# Side-chain replacements in a minibinder against a SipL SPOCS domain protein

The target is a SipL SPOCS domain-containing protein from an unclassified Desulfotomaculum, and the sequence used may cover just one domain.

Target sequence: MKSPFCQALINGDLQIPCNKPPVEQIINSHVEPKIDRIIVISEKIIVRGHVEINIEYVANVCDNSQPVHFVHFLVFFDCFIHYPCLKPGSDVKVCPEIEYSEFILIDDKTFSKFVVVKISADVKQELASDFRKNPFIRNFSPQIRNCNPVNIHCPIISSYYYKKND

Starting binder, a 66-residue helical design: MSYEEKFLELSEENKEIFFNILSYFVKEYEKTDLSKEEIKEIIEESNANAFRHIPELKELFEELIN

Computed backbone of the complex, before any changes:
């Protein structure tokens, strides 16, 4: 199997907050991907992350002073990496990278965004581990992979949620 | 529809709830001597109201742990 990865497409609008002035022109943009959570189940890695978007812009103000402003956005993504022979609870390393980003001013309070995040997986082969207790092991076919381990550490949360429109 | 597609169609709130449920399942199975079925029962009891109100979560959970 080739080095497994997934791609998250982040597309849509970004609305300037009400307390920020309207936009005349984009000066610069910066996008940084972050991984928030990883869950390893049988032959899959479920990744939750976000991108931090920073846009520097010239504000459209009445006095024509052209002040520079910054605006920040957080946009979440989820991605499934299919990983043959992956055992639940395996040490997994994921490496996010921005493959493409584009921001276009569509009106003076709104940007259009298009971002592609690639998340690559790297897993240490656990040749001597006992996996018989793991509930997700099915049709296991071990293959040696050269992946660096990542500790999967998620907080235990039990929660109740009521959906208002029901 | 695949479980991946079912997950991606959840609201952001429901995705977070599902992540927490699944993370708990994996962690408890690794840390205890309880069977998959015993942990599943604990999760279904602990989240009975959520599963009743958002049946998609229960369907997805059962599909992924089986």
């Amino acid at each position: 199997m080739k080095s497994p990865f997934c791609q998250a497409l982040i597309n849509g609008d970004l609305q300037i907050p009400c307390n920020k002035p309207p936009v005349e022109q984009i000066i610069n943009s910066h996008v940084e991907p972050k991984i928030d959570r990883i869950i390893v189940i049988s032959e899959k890695i479920i990744v939750r992350g976000h991108v931090e978007i920073n846009i520097e812009y010239v504000a459209n103000v009445c006095d024509n002073s052209q002040p520079v402003h910054f605006v920040h956005f957080l946009v979440f993504f989820d991605c499934f990496i299919h990983y043959p022979c992956l055992k639940p609870g395996s040490d997994v390393k994921v490496c996010p990278e921005i493959e493409y980003s584009e921001f276009i001013l569509i009106d003076d309070k709104t940007f259009s965004k298009f971002v592609v995040v690639k998340i690559s997986a790297d897993v240490k082969q656990e040749l001597a581990s006992d996996f018989r207790k793991n509930p997700f092991i099915r049709n296991f076919s071990p293959q040696i992979r050269n992946c660096n381990p990542v500790n999967i550490h998620c907080p235990i949360i039990s929660s109740y949620y009521y959906k208002k429109n029901d | 529809m695949s479980y991946e597609e079912k997950f991606l169609e959840l609201s952001e709130e429901n995705k977070e709830i599902f992540f927490n449920i699944l993370s708990y399942f994996v962690k408890e199975y690794e840390k205890t001597d309880l069977s998959k079925e015993e942990i599943k029962e604990i999760i279904e009891e602990s989240n009975a109201n959520a599963f009743r109100h958002i049946p998609e979560l229960k369907e997805l959970f059962e599909e992924l742990i089986n």

The site lies mostly on the target's strands, where hydrophobic Ile39, Ile41, Ile46 and Phe80 mix with charged Arg37, Lys44, Arg48 and Asp78. It extends to a loop containing Pro88 and Gly89.

All structures and binding outcomes here are computed predictions, not experimental measurements. Each mutant is compared with its parent, the best design up to that point.

## E16Y

Problem: What happens when tyrosine replaces Glu16 in the binder's helix 2?

Solution: Predicted affinity is about the same, and the parent stays. Glu16 forms salt bridges with target Arg37 and Arg48, which tyrosine only grazes in a shifted pose. These bridges appear dispensable, unless the shift compensates for their loss.

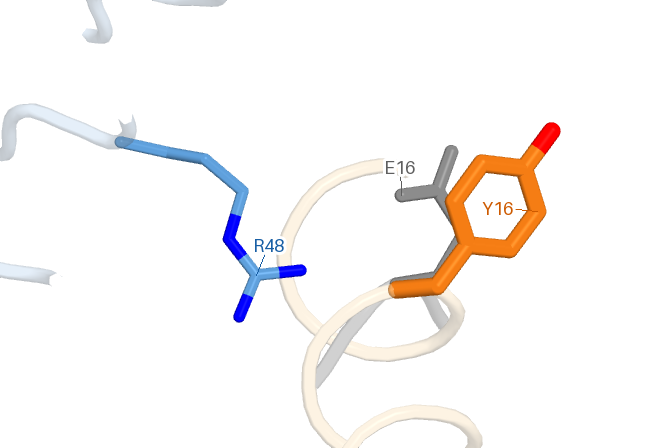
E16Y near target Arg48, with the old side chain in gray, the new in orange and the target in blue. Each close-up shows one of several predicted models, with close polar atoms joined by dashes; a bond that most other predictions lack is treated as absent in the text.

## D33K

Problem: Does reversing a charge in a binder loop, D33K, matter?

Solution: The calculation has no clear preference, so Asp33 remains. The pose moves, but neither side chain engages the target consistently.

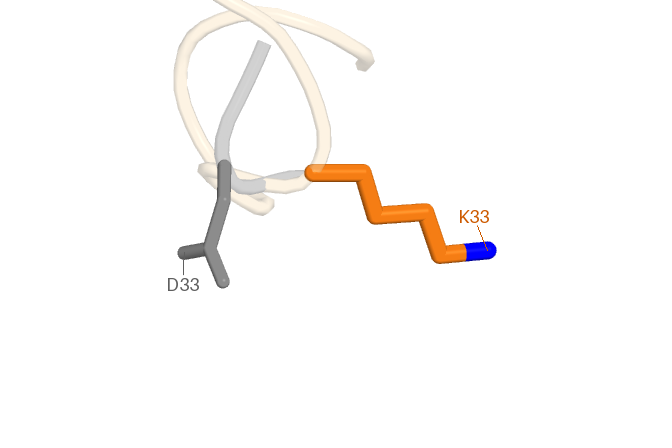
D33K, with no target residue near enough to show.

## F7Y and L64I

Problem: How does the binder fare with F7Y in helix 1 and L64I in helix 4?

Solution: This mutant is predicted to bind more tightly and becomes the parent. Tyr7 keeps phenylalanine's packing against target Asp78 and Phe80 and adds hydrogen bonds to Arg48 and Asp78. Ile64, like leucine, rests on target Ile41. As the pose adjusts, binder Lys15 moves away from the like-charged target Arg48. A ring bearing a hydroxyl plausibly suits this partly charged patch, but the paired change cannot assign credit.

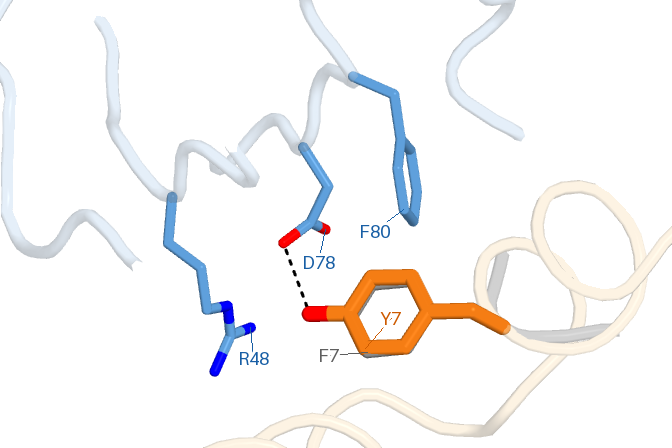
F7Y beside target Arg48, Asp78 and Phe80.

## E30L

Problem: What follows from E30L in the binder's helix 2?

Solution: Predicted affinity rises, and Leu30 is carried forward. Glutamate only skims target Asn134, whereas leucine sits against Gly89. The binder resettles, bringing its Tyr29 onto target Pro88 and its Tyr3 and Ile64 onto target Phe80. An uncharged residue may let the helix lie more comfortably beside the target's loop.

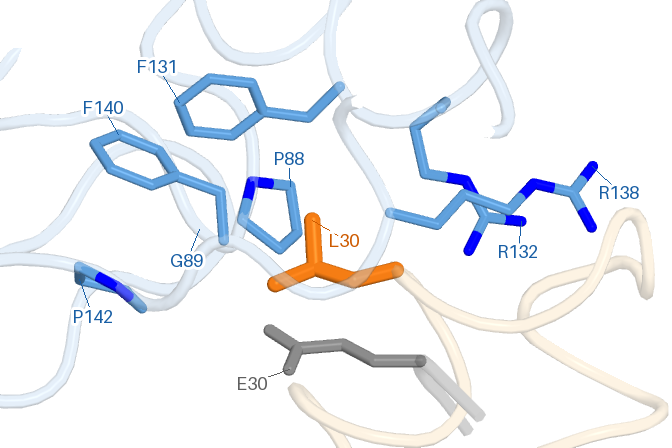
E30L with nearby target residues, including Pro88 and Gly89.

## S23E

Problem: How does glutamate compare with Ser23 in the binder's helix 2?

Solution: They perform about equally in silico, and the parent is kept. Serine's hydrogen bond to target Arg37 becomes a salt bridge, and glutamate reaches target Ile39 in a shifted pose. The cost of taking a charge out of water may offset these gains.

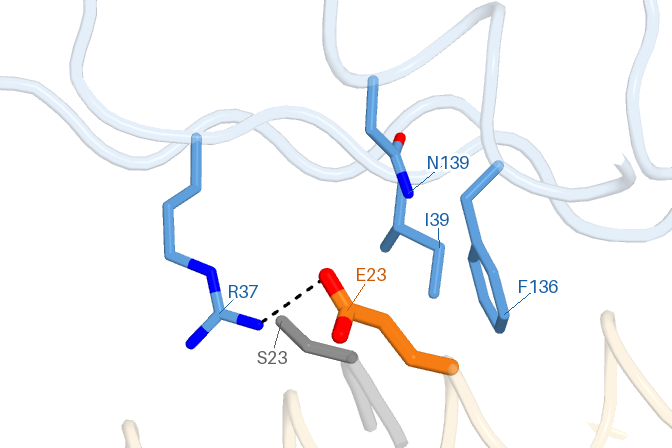
S23E with target Arg37, Ile39, Phe136 and Asn139.

## E9M

Problem: What does methionine do in place of Glu9 in the binder's helix 1?

Solution: Predicted binding hardly changes, and E9M is not adopted. Neither residue has a lasting target contact, so the added hydrophobic surface finds no partner there.

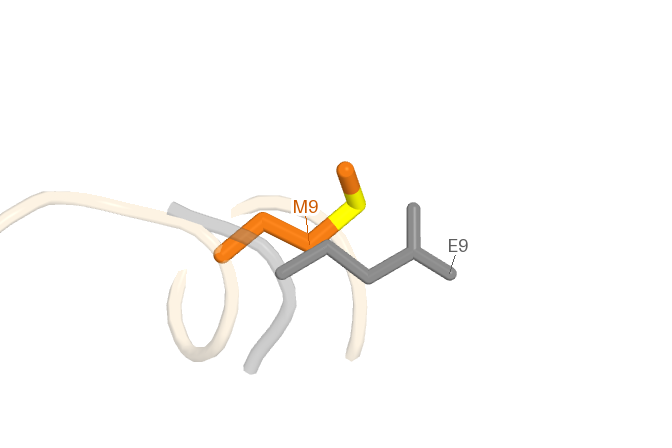
E9M, with no target residue in drawing range.

## E4L

Problem: What is the effect of leucine at Glu4 in the binder's helix 1?

Solution: Predicted affinity falls sharply, so Glu4 stays. Glutamate lies against target Phe80 and hydrogen-bonds to His82. Leucine preserves the packing in a shifted pose but has no polar tip, suggesting that the hydrogen bond matters.

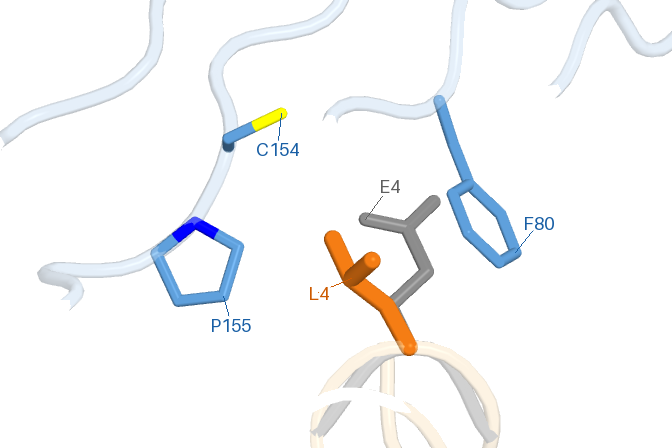
E4L near target Phe80, Cys154 and Pro155.

## L30N and I64L

Problem: How does the binder respond to L30N in helix 2 combined with I64L in helix 4?

Solution: The calculation puts this mutant about level with the parent, which remains. With the pose shifted, Asn30 only brushes target Pro88 and Gly89. Leu64 still covers target Ile41 and Phe80, and meets Lys44 through packing instead of a backbone hydrogen bond. Unless the replacements offset each other, position 30 may benefit more from being uncharged than from leucine itself.

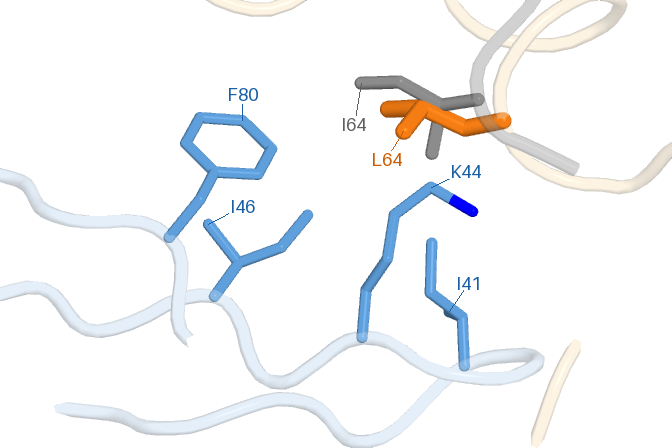
I64L among target Ile41, Lys44, Ile46 and Phe80.

## S23Q

Problem: How does glutamine compare with Ser23 in the binder's helix 2?

Solution: S23Q outperforms the parent in silico and takes its place. Both residues hydrogen-bond to target Arg37, while binder Leu30 loses its packing against target Gly89. A longer neutral side chain might reach the arginine with better geometry, but the contacts alone do not explain the gain.

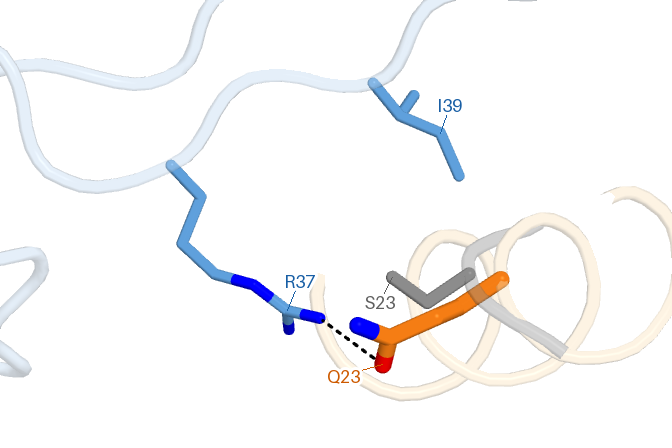
S23Q beside target Arg37 and Ile39.

## Y7N

Problem: What happens when asparagine replaces Tyr7 in the binder's helix 1?

Solution: The mutant is predicted to bind far more weakly and is dropped. In the parent, Tyr7 lies across target Ile46, Asp78 and Phe80 and hydrogen-bonds to Asp78. The mutant adopts a different pose, with Asn7 only glancing off target Ser159 and Tyr160. The large ring probably helps seat the binder.

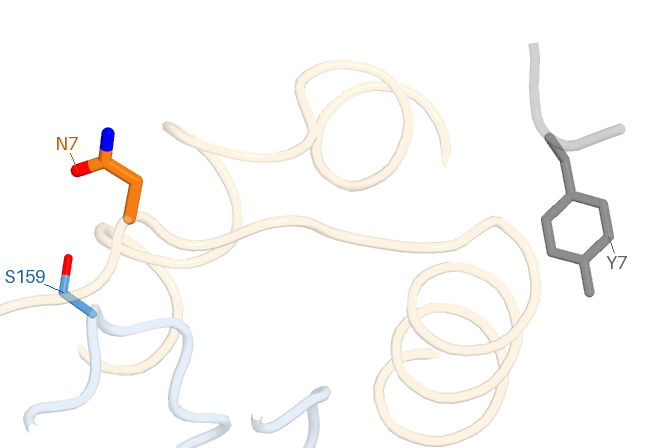
Y7N near target Ser159, with the old binder overlaid on the new pose.

## K36E

Problem: Does reversing a charge in the binder's helix 3, K36E, matter?

Solution: It is strongly disfavored by the calculation, and Lys36 is retained. Lysine makes no consistent target contact and the mutant cannot be placed reliably, so contacts offer no explanation. Altered long-range electrostatics or binder stability are possibilities.

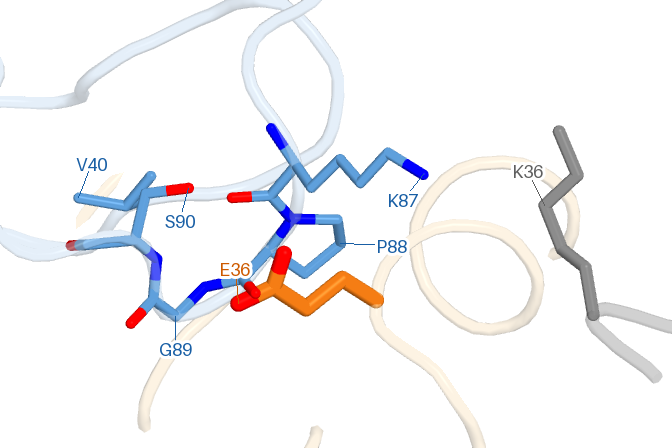
K36E overlaid on the parent's pose, near target Val40, Lys87, Pro88, Gly89 and Ser90.

## L8G

Problem: What does glycine do in place of Leu8 in the binder's helix 1?

Solution: L8G underperforms badly in silico, so leucine stays. Its packing against target Asp78 disappears and the pose shifts. Binder Tyr7, Lys15 and Val26 also lose packing against target Ile46, Asp78 and Ile39, respectively. Glycine tends to destabilize helices, which may explain the spread of losses.

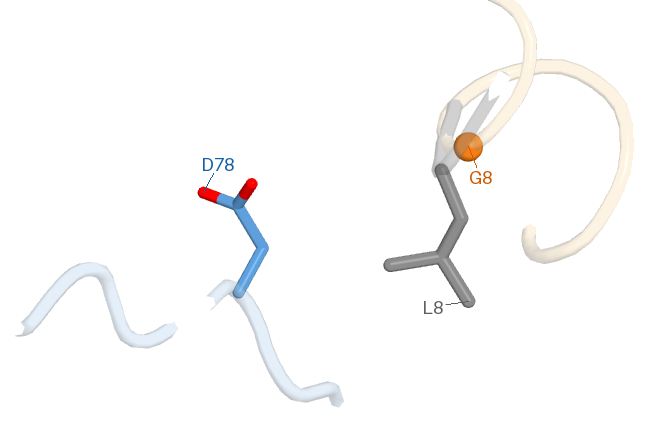
L8G beside target Asp78.

## Y7F

Problem: What results from returning binder Tyr7 to phenylalanine?

Solution: Predicted affinity falls steeply, and Tyr7 is kept. The ring still meets target Asp78 and Phe80 but loses the Asp78 hydrogen bond and the Ile46 contact. Binder Phe19 and Val26 also slip off target Ile38 and Ile39, respectively. Because only the hydroxyl is removed, this mutant isolates its value in the current parent.

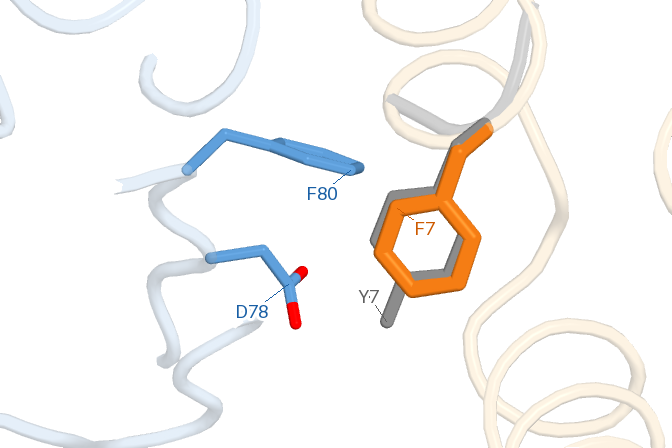
Y7F with target Asp78 and Phe80.

## E4A

Problem: How does alanine fare at binder Glu4 in helix 1?

Solution: Much weaker binding is predicted, and the parent stands. Alanine touches target Phe80 but, like leucine, loses the hydrogen bond to His82. In the shifted pose, binder Val26 leaves target Ile39 and Pro88, and binder Lys15 no longer rests against target Arg48.

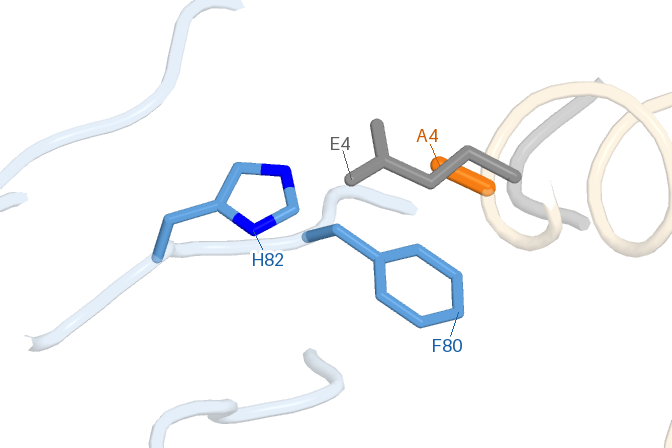
E4A beside target Phe80 and His82.

## I65L

Problem: What comes of exchanging Ile65 for leucine in the binder's helix 4?

Solution: Computed affinity is essentially unchanged, so Ile65 remains. Leucine reaches target Ile41, whereas isoleucine has no stable contact. The addition may be redundant, since binder Ile64 already covers that residue.

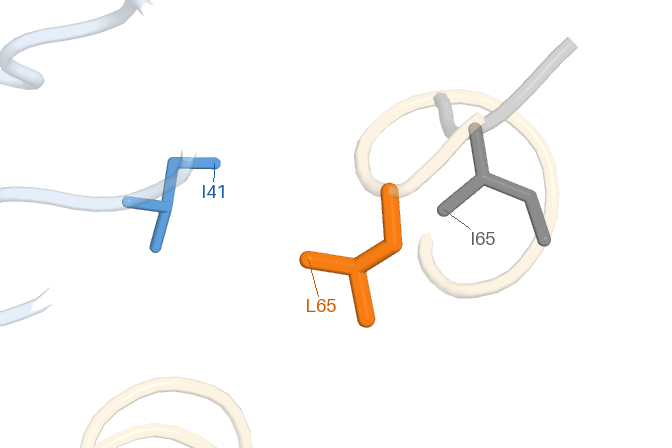
I65L next to target Ile41.

## E4F

Problem: What does an aromatic replacement, E4F, do in the binder's helix 1?

Solution: The calculation heavily disfavors it, and Glu4 stays. Phenylalanine contacts target Cys79 and Phe80, while binder Tyr7 loses target Ile46 and binder Leu8 loses target Asp78. Small, branched and aromatic replacements all keep Phe80 yet lack the bond to target His82, which points to glutamate's polar end as the missing feature.

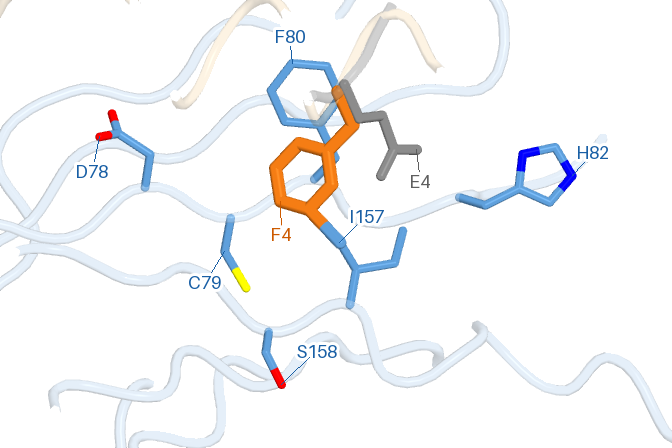
E4F with nearby target residues, including Cys79, Phe80 and His82.

## L22I and Q23E

Problem: How do the adjacent replacements L22I and Q23E in the binder's helix 2 perform?

Solution: Together they underperform by a wide margin in silico, and neither is kept. Both new residues contact target Ile39, and Glu23 forms a salt bridge with Arg37. Binder Tyr3 and Leu30 gain contacts, but binder Tyr7 loses packing against target Ile46, as does binder Lys15 against target Arg48 and Asp78. Those losses may dominate, though neither replacement can be blamed alone.

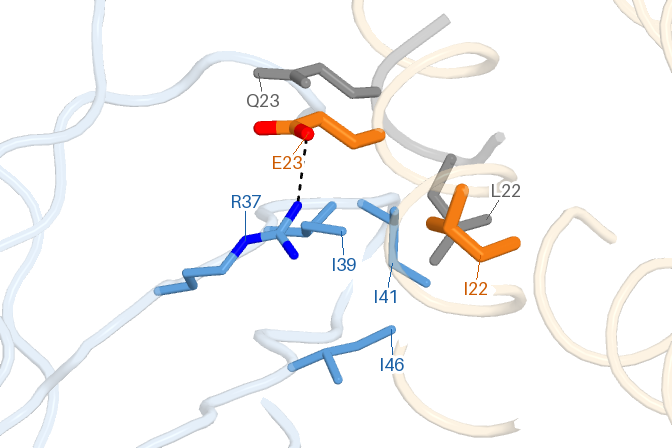
L22I and Q23E with target Arg37, Ile39, Ile41 and Ile46.

## Q23E and I54F

Problem: What happens when Q23E is paired with I54F in a binder loop?

Solution: This mutant is predicted to bind more weakly and is set aside. Glu23 again trades a hydrogen bond to target Arg37 for a salt bridge, and binder Tyr7 again loses target Ile46. Position 54 has no regular target contact in either form. Q23E is the common suspect, but it is not tested alone in this parent.

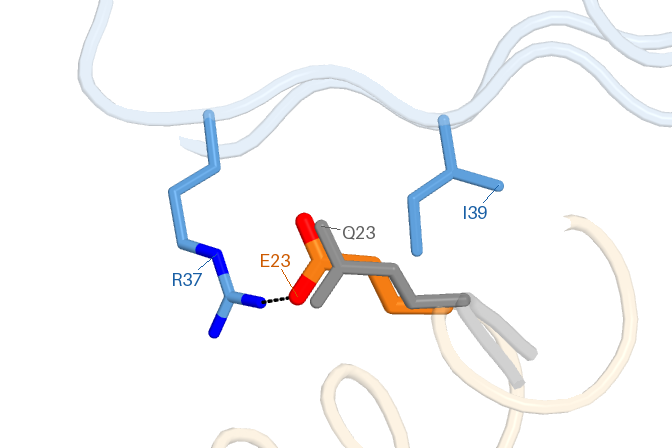
Q23E beside target Arg37 and Ile39.

## L22A

Problem: What is the effect of alanine at Leu22 in the binder's helix 2?

Solution: Predicted affinity falls, and Leu22 is retained. Leucine presses against target Ile39, which alanine scarcely reaches. The pose moves, separating binder Tyr7 from target Ile46 and binder Ile64 from target Ile41. Leucine's bulk seems to support packing across this hydrophobic patch.

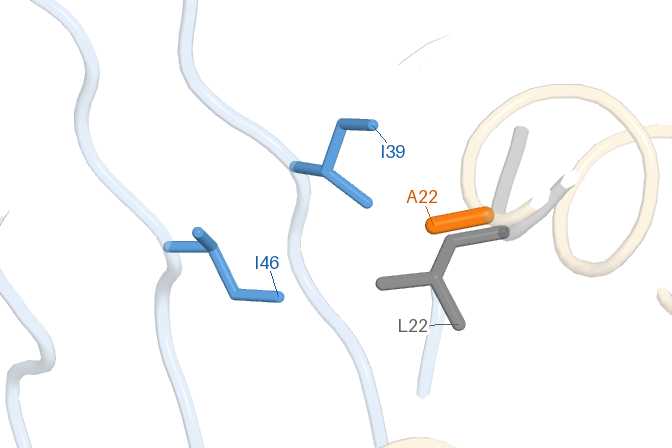
L22A near target Ile39 and Ile46.

## The final design: F7Y, S23Q, E30L and L64I

The best design is the parent established by S23Q, which also carries F7Y, L64I and E30L. It is predicted to bind far more tightly than the starting binder, and its interface is modelled with confidence.

Final sequence: MSYEEKYLELSEENKEIFFNILQYFVKEYLKTDLSKEEIKEIIEESNANAFRHIPELKELFEEIIN

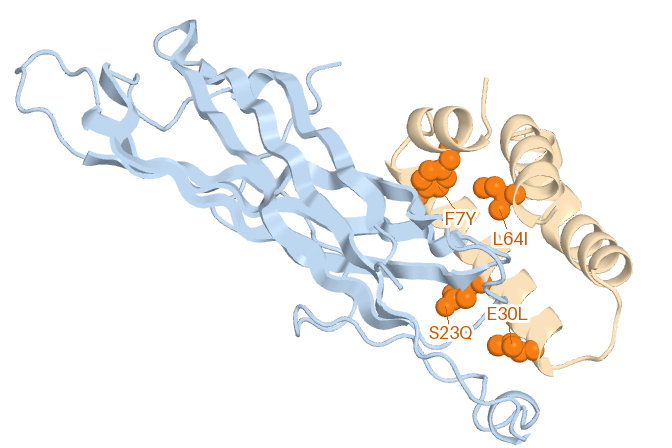
The final complex, with the target in pale blue, the binder in pale orange and side chains that differ from the start as orange spheres.

## What this target wants from a binder

In the binder's helix 1, the predictions favor side chains that both pack and hydrogen-bond. Tyr7 covers target Ile46 and Phe80 while bonding to Asp78, and Glu4 rests on target Phe80 while bonding to His82. Binder Leu8 adds packing against target Asp78.

In helix 2, they favor bulky, hydrophobic Leu22 on target Ile39, neutral Gln23 at target Arg37, and probably an uncharged residue at position 30. Binder Phe19, spanning target Arg37, Ile39 and Ile46, and binder Lys15, salt-bridged to target Asp78, also belong to the modelled interface but are never varied. In helix 4, either isoleucine or leucine at position 64 covers target Ile41.

The calculations disfavor nonpolar replacements for binder Glu4, loss of Tyr7's hydroxyl or ring, glycine at position 8, alanine at 22 and glutamate at 36. An extra salt bridge at binder position 23 or hydrophobic contact at 65 brings no predicted gain.